Interviewer: How can a small helical binder cover exposed hydrophobic side chains while accommodating the charged ones around them? That is the problem at this site on an ankyrin repeat-containing domain protein from Petromyces alliaceus.

The target sequence is: MRSLYLAAYNGHESTVRLLLGHGATIGTEWRCLKDIGRSGNSGIIMAFVEACSSITDETHRKWALENLWGDM

The starting minibinder, 73 residues long, is: SGMRRIKNVLIESIEKGGPASERFRRRAKRVLRSVTSSDDLARVAEIVVEYRKAVRAGSPALAEEALRKIIAV

This is the structural model for those sequences.
């Protein structure tokens, strides 16, 4: 499990934002995205919304956002 | 559903304030609550990110513009 998702699972918002700011990317970990979207941690959810929205490829961006809220 | 949870997170980020007037924030939140499609939610989520960047930059004009975009969805 990548450090990004481990920090998110542990509720460490500042670490999540640090990793994203240093180039950690959203890959294909759809279950991790769904788990984060289902969490009660609004700060970490918002950090992931920001990261997903920054993806330049439209198809990948839409896929990531949809997994974050569980539509797929 | 996950859409409802994500909508609540986005609404909370608008409620945490910003330079734009309370009236514009209330209108944007009302539109956001009414979103039912995944495509519209993705579009609104991107605009909320613009709003947050504008607030962090201390730009009332950019923050208000982002809220107007949400209202127009």
């Amino acid at each position: 499990m990548r450090s990004l998702y481990l920090a998110a699972y542990n509720g460490h918002e500042s670490t999540v934002r640090l990793l994203l700011g240093h180039g950690a990317t959203i890959g294909t970990e759809w279950r991790c995205l769904k788990d984060i979207g289902r969490s009660g941690n609004s700060g970490i959810i918002m950090a992931f919304v920001e990261a997903c929205s920054s993806i330049t490829d439209e198809t990948h961006r839409k896929w990531a956002l949809e997994n974050l809220w569980g539509d797929m | 559903s996950g859409m409802r949870r994500i909508k609540n997170v986005l609404i909370e980020s608008i409620e945490k304030g910003g330079p734009a007037s309370e009236r514009f924030r209330r209108r944007a939140k009302r539109v956001l609550r009414s979103v039912t499609s995944s495509d519209d939610l993705a579009r609104v989520a991107e605009i909320v990110v613009e709003y947050r960047k504008a607030v962090r930059a201390g730009s009332p004009a950019l923050a208000e513009e982002a809220l107007r975009k949400i209202i127009a969805v």

Designer: Every structure and binding outcome here comes from computation, with no experiment behind it. Each swap is made in the binder, on the best design so far, which we call the reference.

Interviewer: With histidine in place of Arg5 and glycine in place of Ser38, does the binder attach better?

Designer: No, it is predicted to attach less well. On helix 1, His5 still rests against target Arg38, and adds contact with target Ile45 and a hydrogen bond to the backbone of target Ser39. On helix 3, Gly38 gives up serine's hydrogen bond to target Trp69, and binder Met3 also leaves that ring. Those losses may outweigh the gains, though neither swap is tested alone.

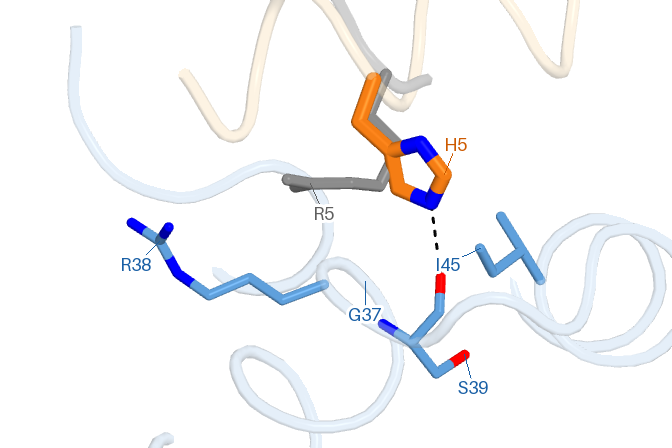
Histidine in place of Arg5, with the old side chain gray, the new one orange, and target residues including Arg38, Ser39 and Ile45 blue. Dashes in these pictures mark polar contacts in a single prediction; the text counts only contacts that most of the models share.

Interviewer: Up, down or flat: binding with isoleucine in place of Leu41?

Designer: Down, in the prediction. Either side chain lies against target Trp69 from helix 3, but binder Met3 loses its contact with the ring. Isoleucine branches closer to the backbone, which may disturb the fit.

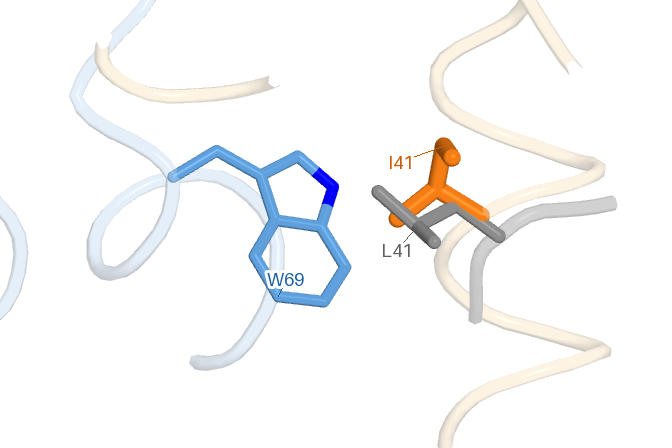
Isoleucine in place of Leu41, beside target Trp69.

Interviewer: How does the design with aspartate in place of Leu41 compare with the reference?

Designer: It is predicted to bind far more weakly. The binder cannot be placed with confidence, so there are no new contacts to read. Leucine covers part of target Trp69, and burying a charge there is probably costly.

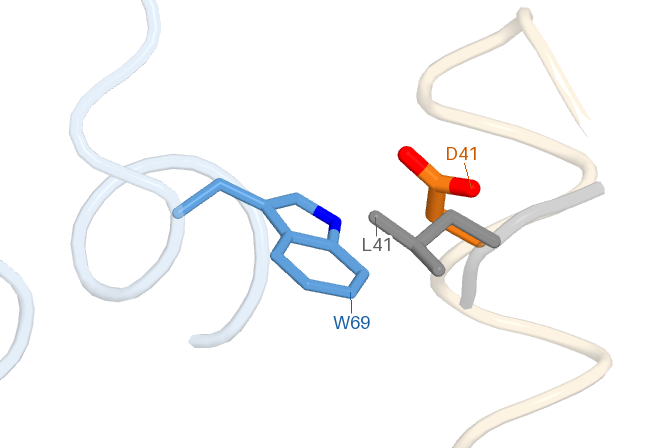
Aspartate in place of Leu41, with target Trp69.

Interviewer: Does glutamate in place of Ser13 make it attach better?

Designer: Yes, the prediction is better, and this becomes the reference. Serine on helix 1 only grazes target Met46, whereas glutamate settles against it. The gain plausibly comes from reach, since glutamate has two methylene groups that can pack beneath its charged tip.

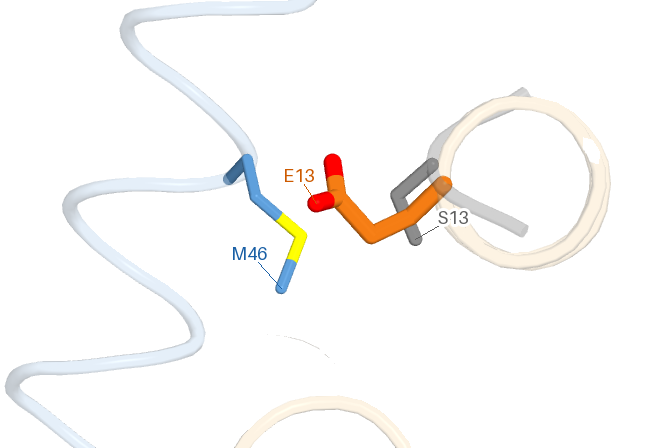
Glutamate in place of Ser13, beside target Met46.

Interviewer: Is binding up, down or flat with glutamate in place of Ala42?

Designer: Flat, as computed, so alanine stays. This helix 3 position trades contact with target Trp69 for salt bridges to target Arg61 and Lys62, plus packing against target Lys62 and Leu65. The new pairs may only repay the lost contact and the cost of stripping water from charges.

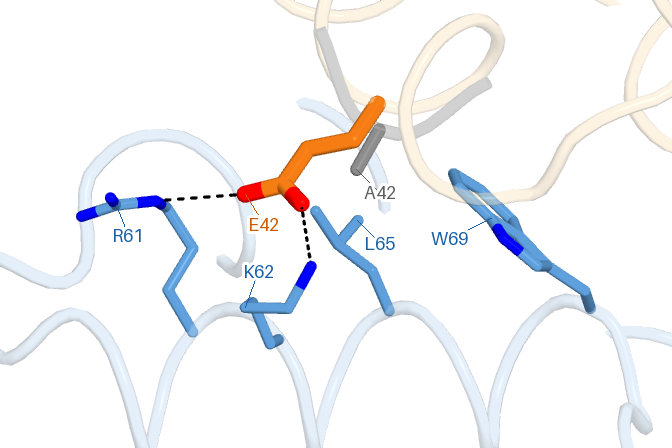
Glutamate in place of Ala42, with target Arg61, Lys62, Leu65 and Trp69.

Interviewer: Describe binding with proline in place of Arg5 and isoleucine in place of Glu13.

Designer: It is expected to be far weaker than the reference's. The old residues touch target Arg38 and Met46 respectively, while the new design has no reliable placement. Proline lacks the backbone hydrogen a helix uses and may distort helix 1, but isoleucine could share the blame.

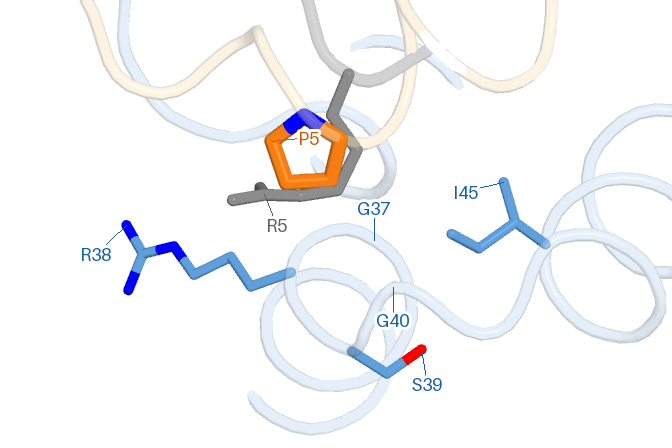
Proline in place of Arg5, with target Gly37 through Gly40 and Ile45.

Interviewer: With alanine in place of Gly2 and methionine in place of Asp39, does it attach better?

Designer: No, less well in the model. Ala2 on helix 1 gains packing against target Arg38 and Trp69. Met39 on helix 3 finds no lasting partner, removing both a like-charge encounter with target Glu66 and a salt bridge to target Lys62. That bridge may be worth more than the gains.

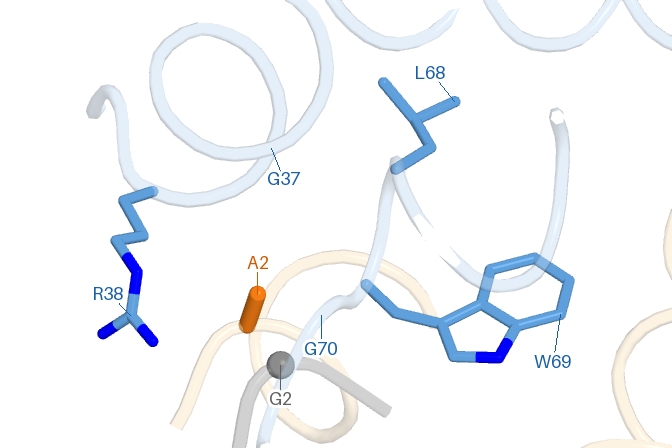
Alanine in place of Gly2, near target Arg38, Leu68 and Trp69.

Interviewer: Up, down or flat with lysine in place of Met3 and leucine in place of Glu46?

Designer: Predicted binding goes up, and both swaps enter the reference. Lys3 on helix 1 keeps the contact with target Trp69 and adds a salt bridge to target Asp71. Leu46 on helix 3 exchanges a bridge to target Arg61 for packing against that residue and target Ser53. Lysine's carbon chain and charged end seem suited to a ring beside an acid, but either swap could supply the gain.

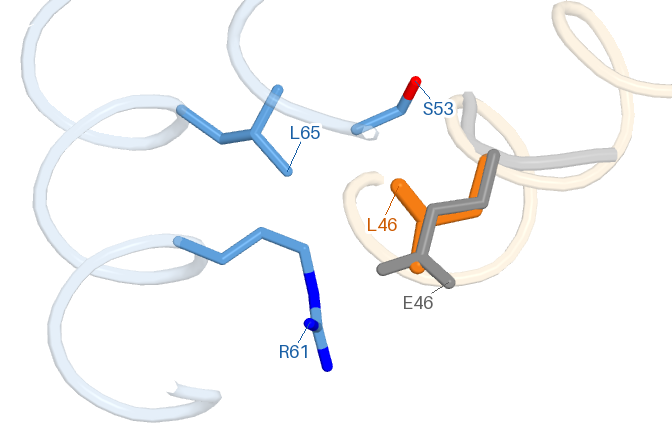
Leucine in place of Glu46, with target Ser53, Arg61 and Leu65.

Interviewer: How does it bind with asparagine in place of Glu12 and glutamate in place of Leu46?

Designer: More weakly than the reference, by prediction. Glu46 recovers the bridge to target Arg61 at the expense of leucine's packing. On helix 1, the shorter Asn12 loses the hydrogen bond to target Ser42. Both losses may matter.

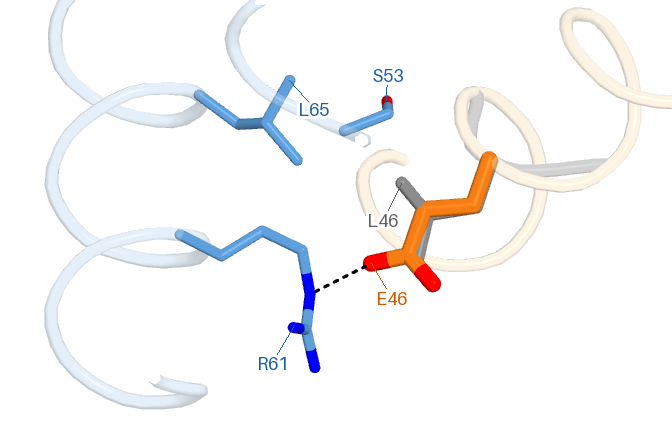
Glutamate in place of Leu46, with target Ser53, Arg61 and Leu65.

Interviewer: Does it attach better with tryptophan in place of Ile6 and phenylalanine in place of Leu46?

Designer: No, it is modelled to attach far less well. Trp6 on helix 1 keeps isoleucine's partners, target Leu68 and Trp69, and adds target Ile45 and Val49. Phe46 adds target Val49, Cys52 and Leu65. Among the losses, binder Lys3 comes off target Trp69. The contacts don't readily explain so large a drop; perhaps two bulky rings crowd the interface.

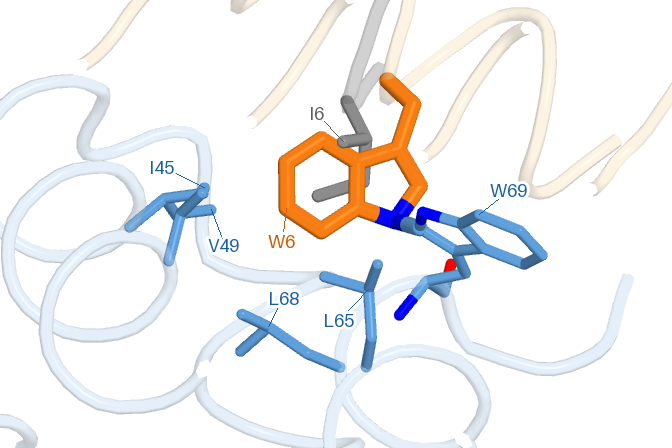
Tryptophan in place of Ile6, with target Ile45, Val49, Leu68 and Trp69.

Interviewer: Alanine in place of Leu46 and leucine in place of Arg52: up, down or flat?

Designer: Down, as modelled. Ala46 leaves target Arg61 and scarcely reaches target Ser53. Leu52, also on helix 3, still touches target Met46 and avoids arginine's like-charge encounter with target Arg17, but loses the salt bridge to target Glu50. Binder Arg56 takes over both charge interactions, so reduced packing may be the larger cost.

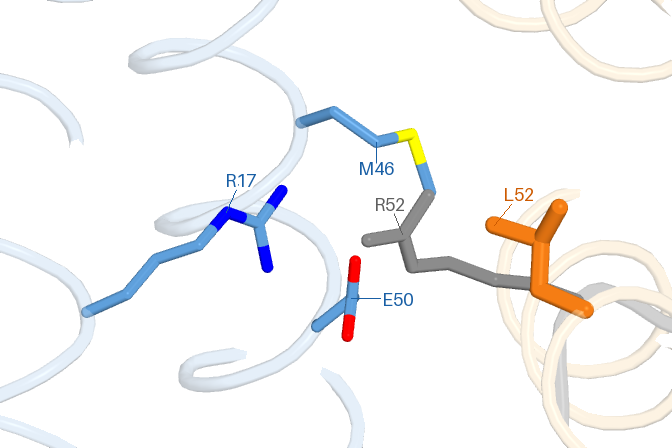
Leucine in place of Arg52, with target Arg17, Met46 and Glu50.

Interviewer: Describe the design with arginine in place of Lys3 and asparagine in place of Ser38.

Designer: It is predicted to bind more weakly than the reference. Arg3 retains lysine's contacts, adding packing against target Asp71 and a backbone-to-backbone hydrogen bond with target Trp69. Asn38 keeps serine's hydrogen bond to that tryptophan but no longer packs against it. Position 38 may be cramped, although these contacts leave the cause uncertain.

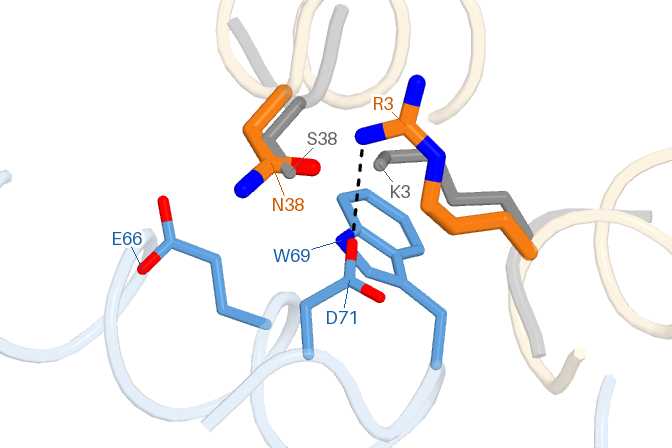
Asparagine in place of Ser38 and arginine in place of Lys3, with target Glu66, Trp69 and Asp71.

Interviewer: Does leucine in place of Ser38 improve attachment?

Designer: No, predicted attachment is far worse. Leucine touches target Trp69, but loses the hydrogen bond to it and the contact with target Glu66. Binder Lys3 and Ala42 also leave the tryptophan, which suggests that extra bulk here displaces neighbours.

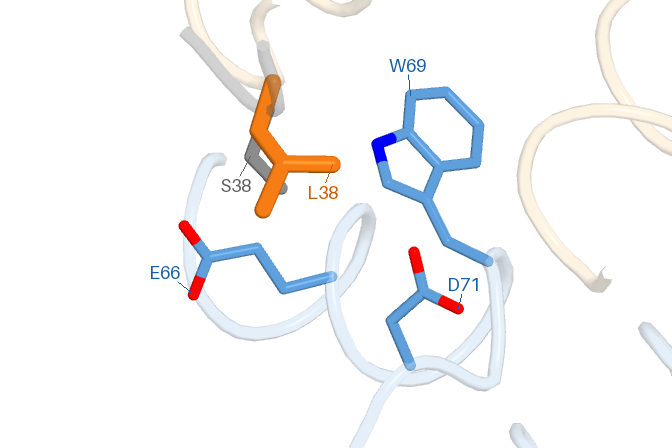
Leucine in place of Ser38, with target Glu66, Trp69 and Asp71.

Interviewer: Up, down or flat with arginine in place of the binder's Lys69?

Designer: Flat in the prediction, so lysine stays. Neither residue makes lasting contact with the target from this spot on helix 4, and the charge is unchanged.

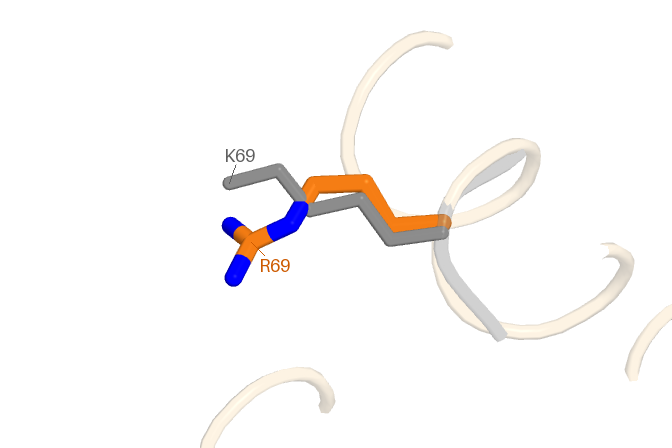
Arginine in place of Lys69, with no target residue near enough to draw.

Interviewer: How does methionine in place of Leu10 compare with the reference?

Designer: Computed binding is weaker. Leucine on helix 1 leans on target Met46, while methionine holds no steady contact. Binder Ser38 also loses its hydrogen bond to target Trp69, and binder Ala42 its packing there. Both side chains are hydrophobic, so leucine's branched, less flexible shape may be the difference.

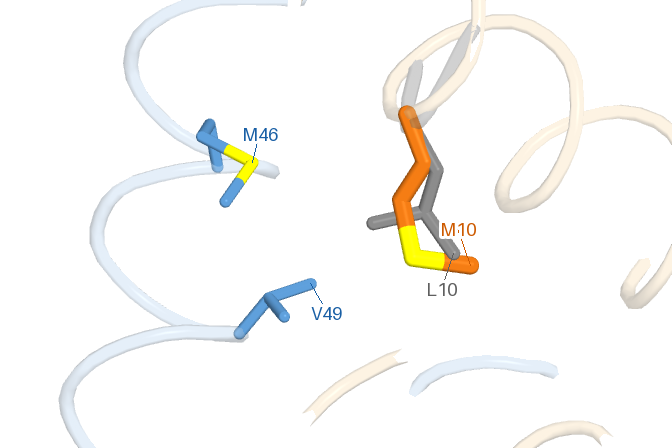
Methionine in place of Leu10, with target Met46 and Val49.

Interviewer: With alanine in place of Ile6 and phenylalanine in place of Val48, does it attach better?

Designer: No, far less well by prediction. Ala6 loses target Leu68 and Trp69, and Phe48 on helix 3 finds no stable partner where valine brushes target Met46. The binder shifts, and its Glu12 loses the hydrogen bond to target Ser42. Shrinking position 6 plausibly removes an anchor, though the new ring may contribute too.

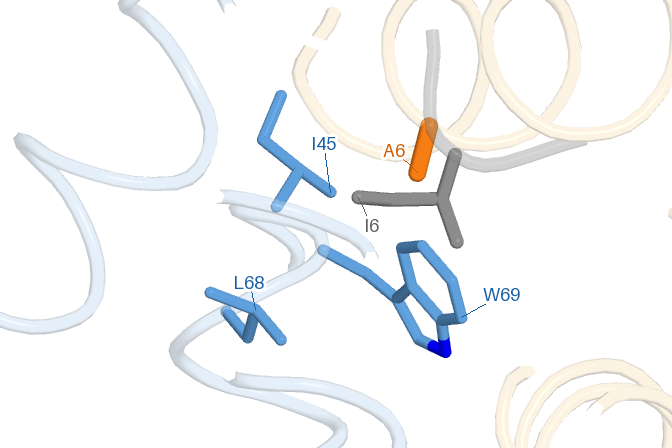
Alanine in place of Ile6, with target Ile45, Leu68 and Trp69.

Interviewer: Which way does binding go with arginine in place of Lys3 and phenylalanine in place of Ile6?

Designer: Up, as predicted, and both swaps join the reference. Phe6 keeps target Leu68 and Trp69 and extends to target Ile45 and Val49. Arg3 stays on target Trp69 and now packs against target Asp71 as well as bridging to it. The gain comes despite binder Ser38 losing its hydrogen bond. Phenylalanine probably fills the hydrophobic patch well, but neither swap is isolated.

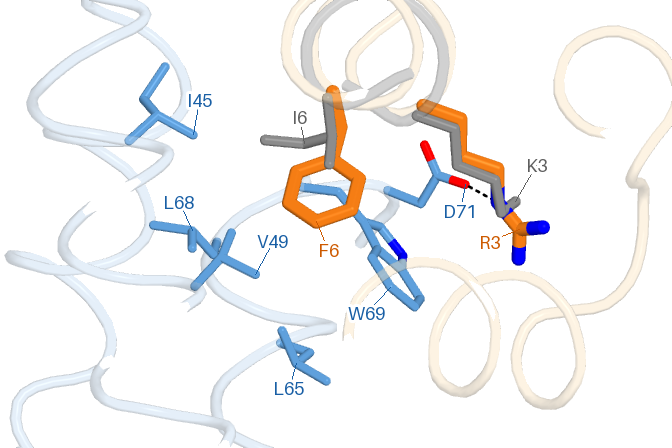
Phenylalanine in place of Ile6 and arginine in place of Lys3, with target Ile45, Val49, Leu68, Trp69 and Asp71.

Interviewer: Describe binding with glutamine in place of Arg3 and tyrosine in place of Phe6.

Designer: It is predicted to be far weaker than the reference's. Neutral Gln3 forfeits the salt bridge and hardly meets target Trp69 or Asp71. Tyr6 has the same partners as phenylalanine but brings a hydroxyl into hydrophobic surroundings. Either change could be costly.

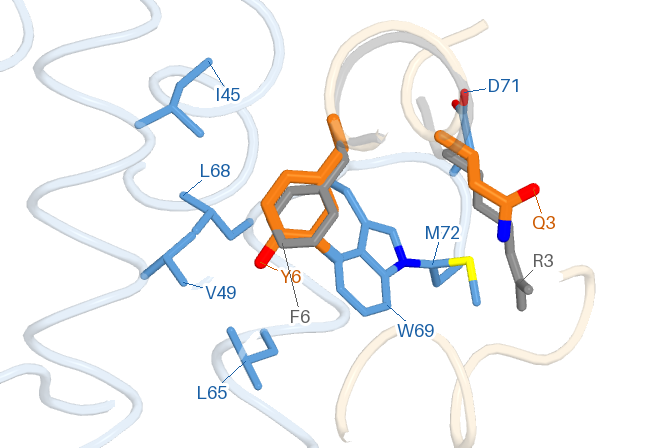
Tyrosine in place of Phe6 and glutamine in place of Arg3, with target Ile45, Val49, Leu68, Trp69 and Asp71.

Interviewer: Which design comes out best overall?

Designer: The one carrying Arg3, Phe6, Glu13 and Leu46. It is predicted to bind far better than the start, and its modelled interface is confident.

Its sequence is: SGRRRFKNVLIEEIEKGGPASERFRRRAKRVLRSVTSSDDLARVALIVVEYRKAVRAGSPALAEEALRKIIAV

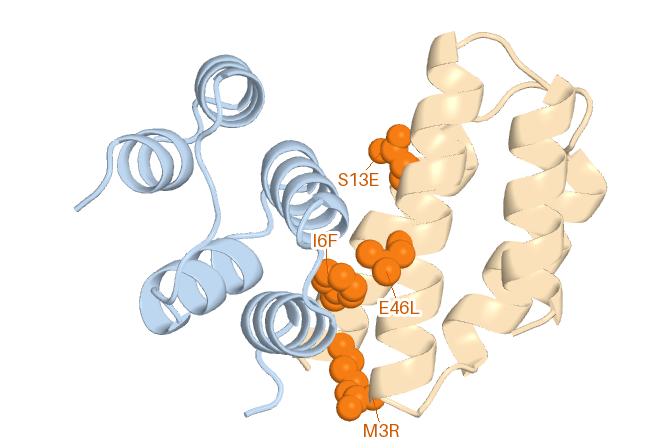
The whole final complex, with the target pale blue, the binder pale orange, and side chains that differ from the start as orange spheres.

Interviewer: So what does this target want from a binder?

Designer: The predictions favor helices 1 and 3 fitting closely around target Trp69. That means a long, positive side chain at binder position 3 to reach target Asp71, phenylalanine at 6 across the hydrophobic patch, a small serine at 38 and leucine at 41. Near target Met46 they favor the binder's Glu13 and Leu10. The best design also packs its Leu46 against target Ser53 and Arg61, and keeps polar links from its Glu12, Asp39 and Arg52 to target Ser42, Lys62 and Glu50 respectively. The preferences at 3, 6, 12, 39, 46 and 52 rest on paired swaps, so they are less certain.

The predictions argue against aspartate at 41, leucine at 38, and even the mild substitutions tried at 10 and 41. Paired swaps also caution against proline in helix 1, alanine or tyrosine at 6, and large rings at 6 and 46 together. Extra contacts or salt bridges alone do not ensure better predicted binding; shape and fit appear to count for more.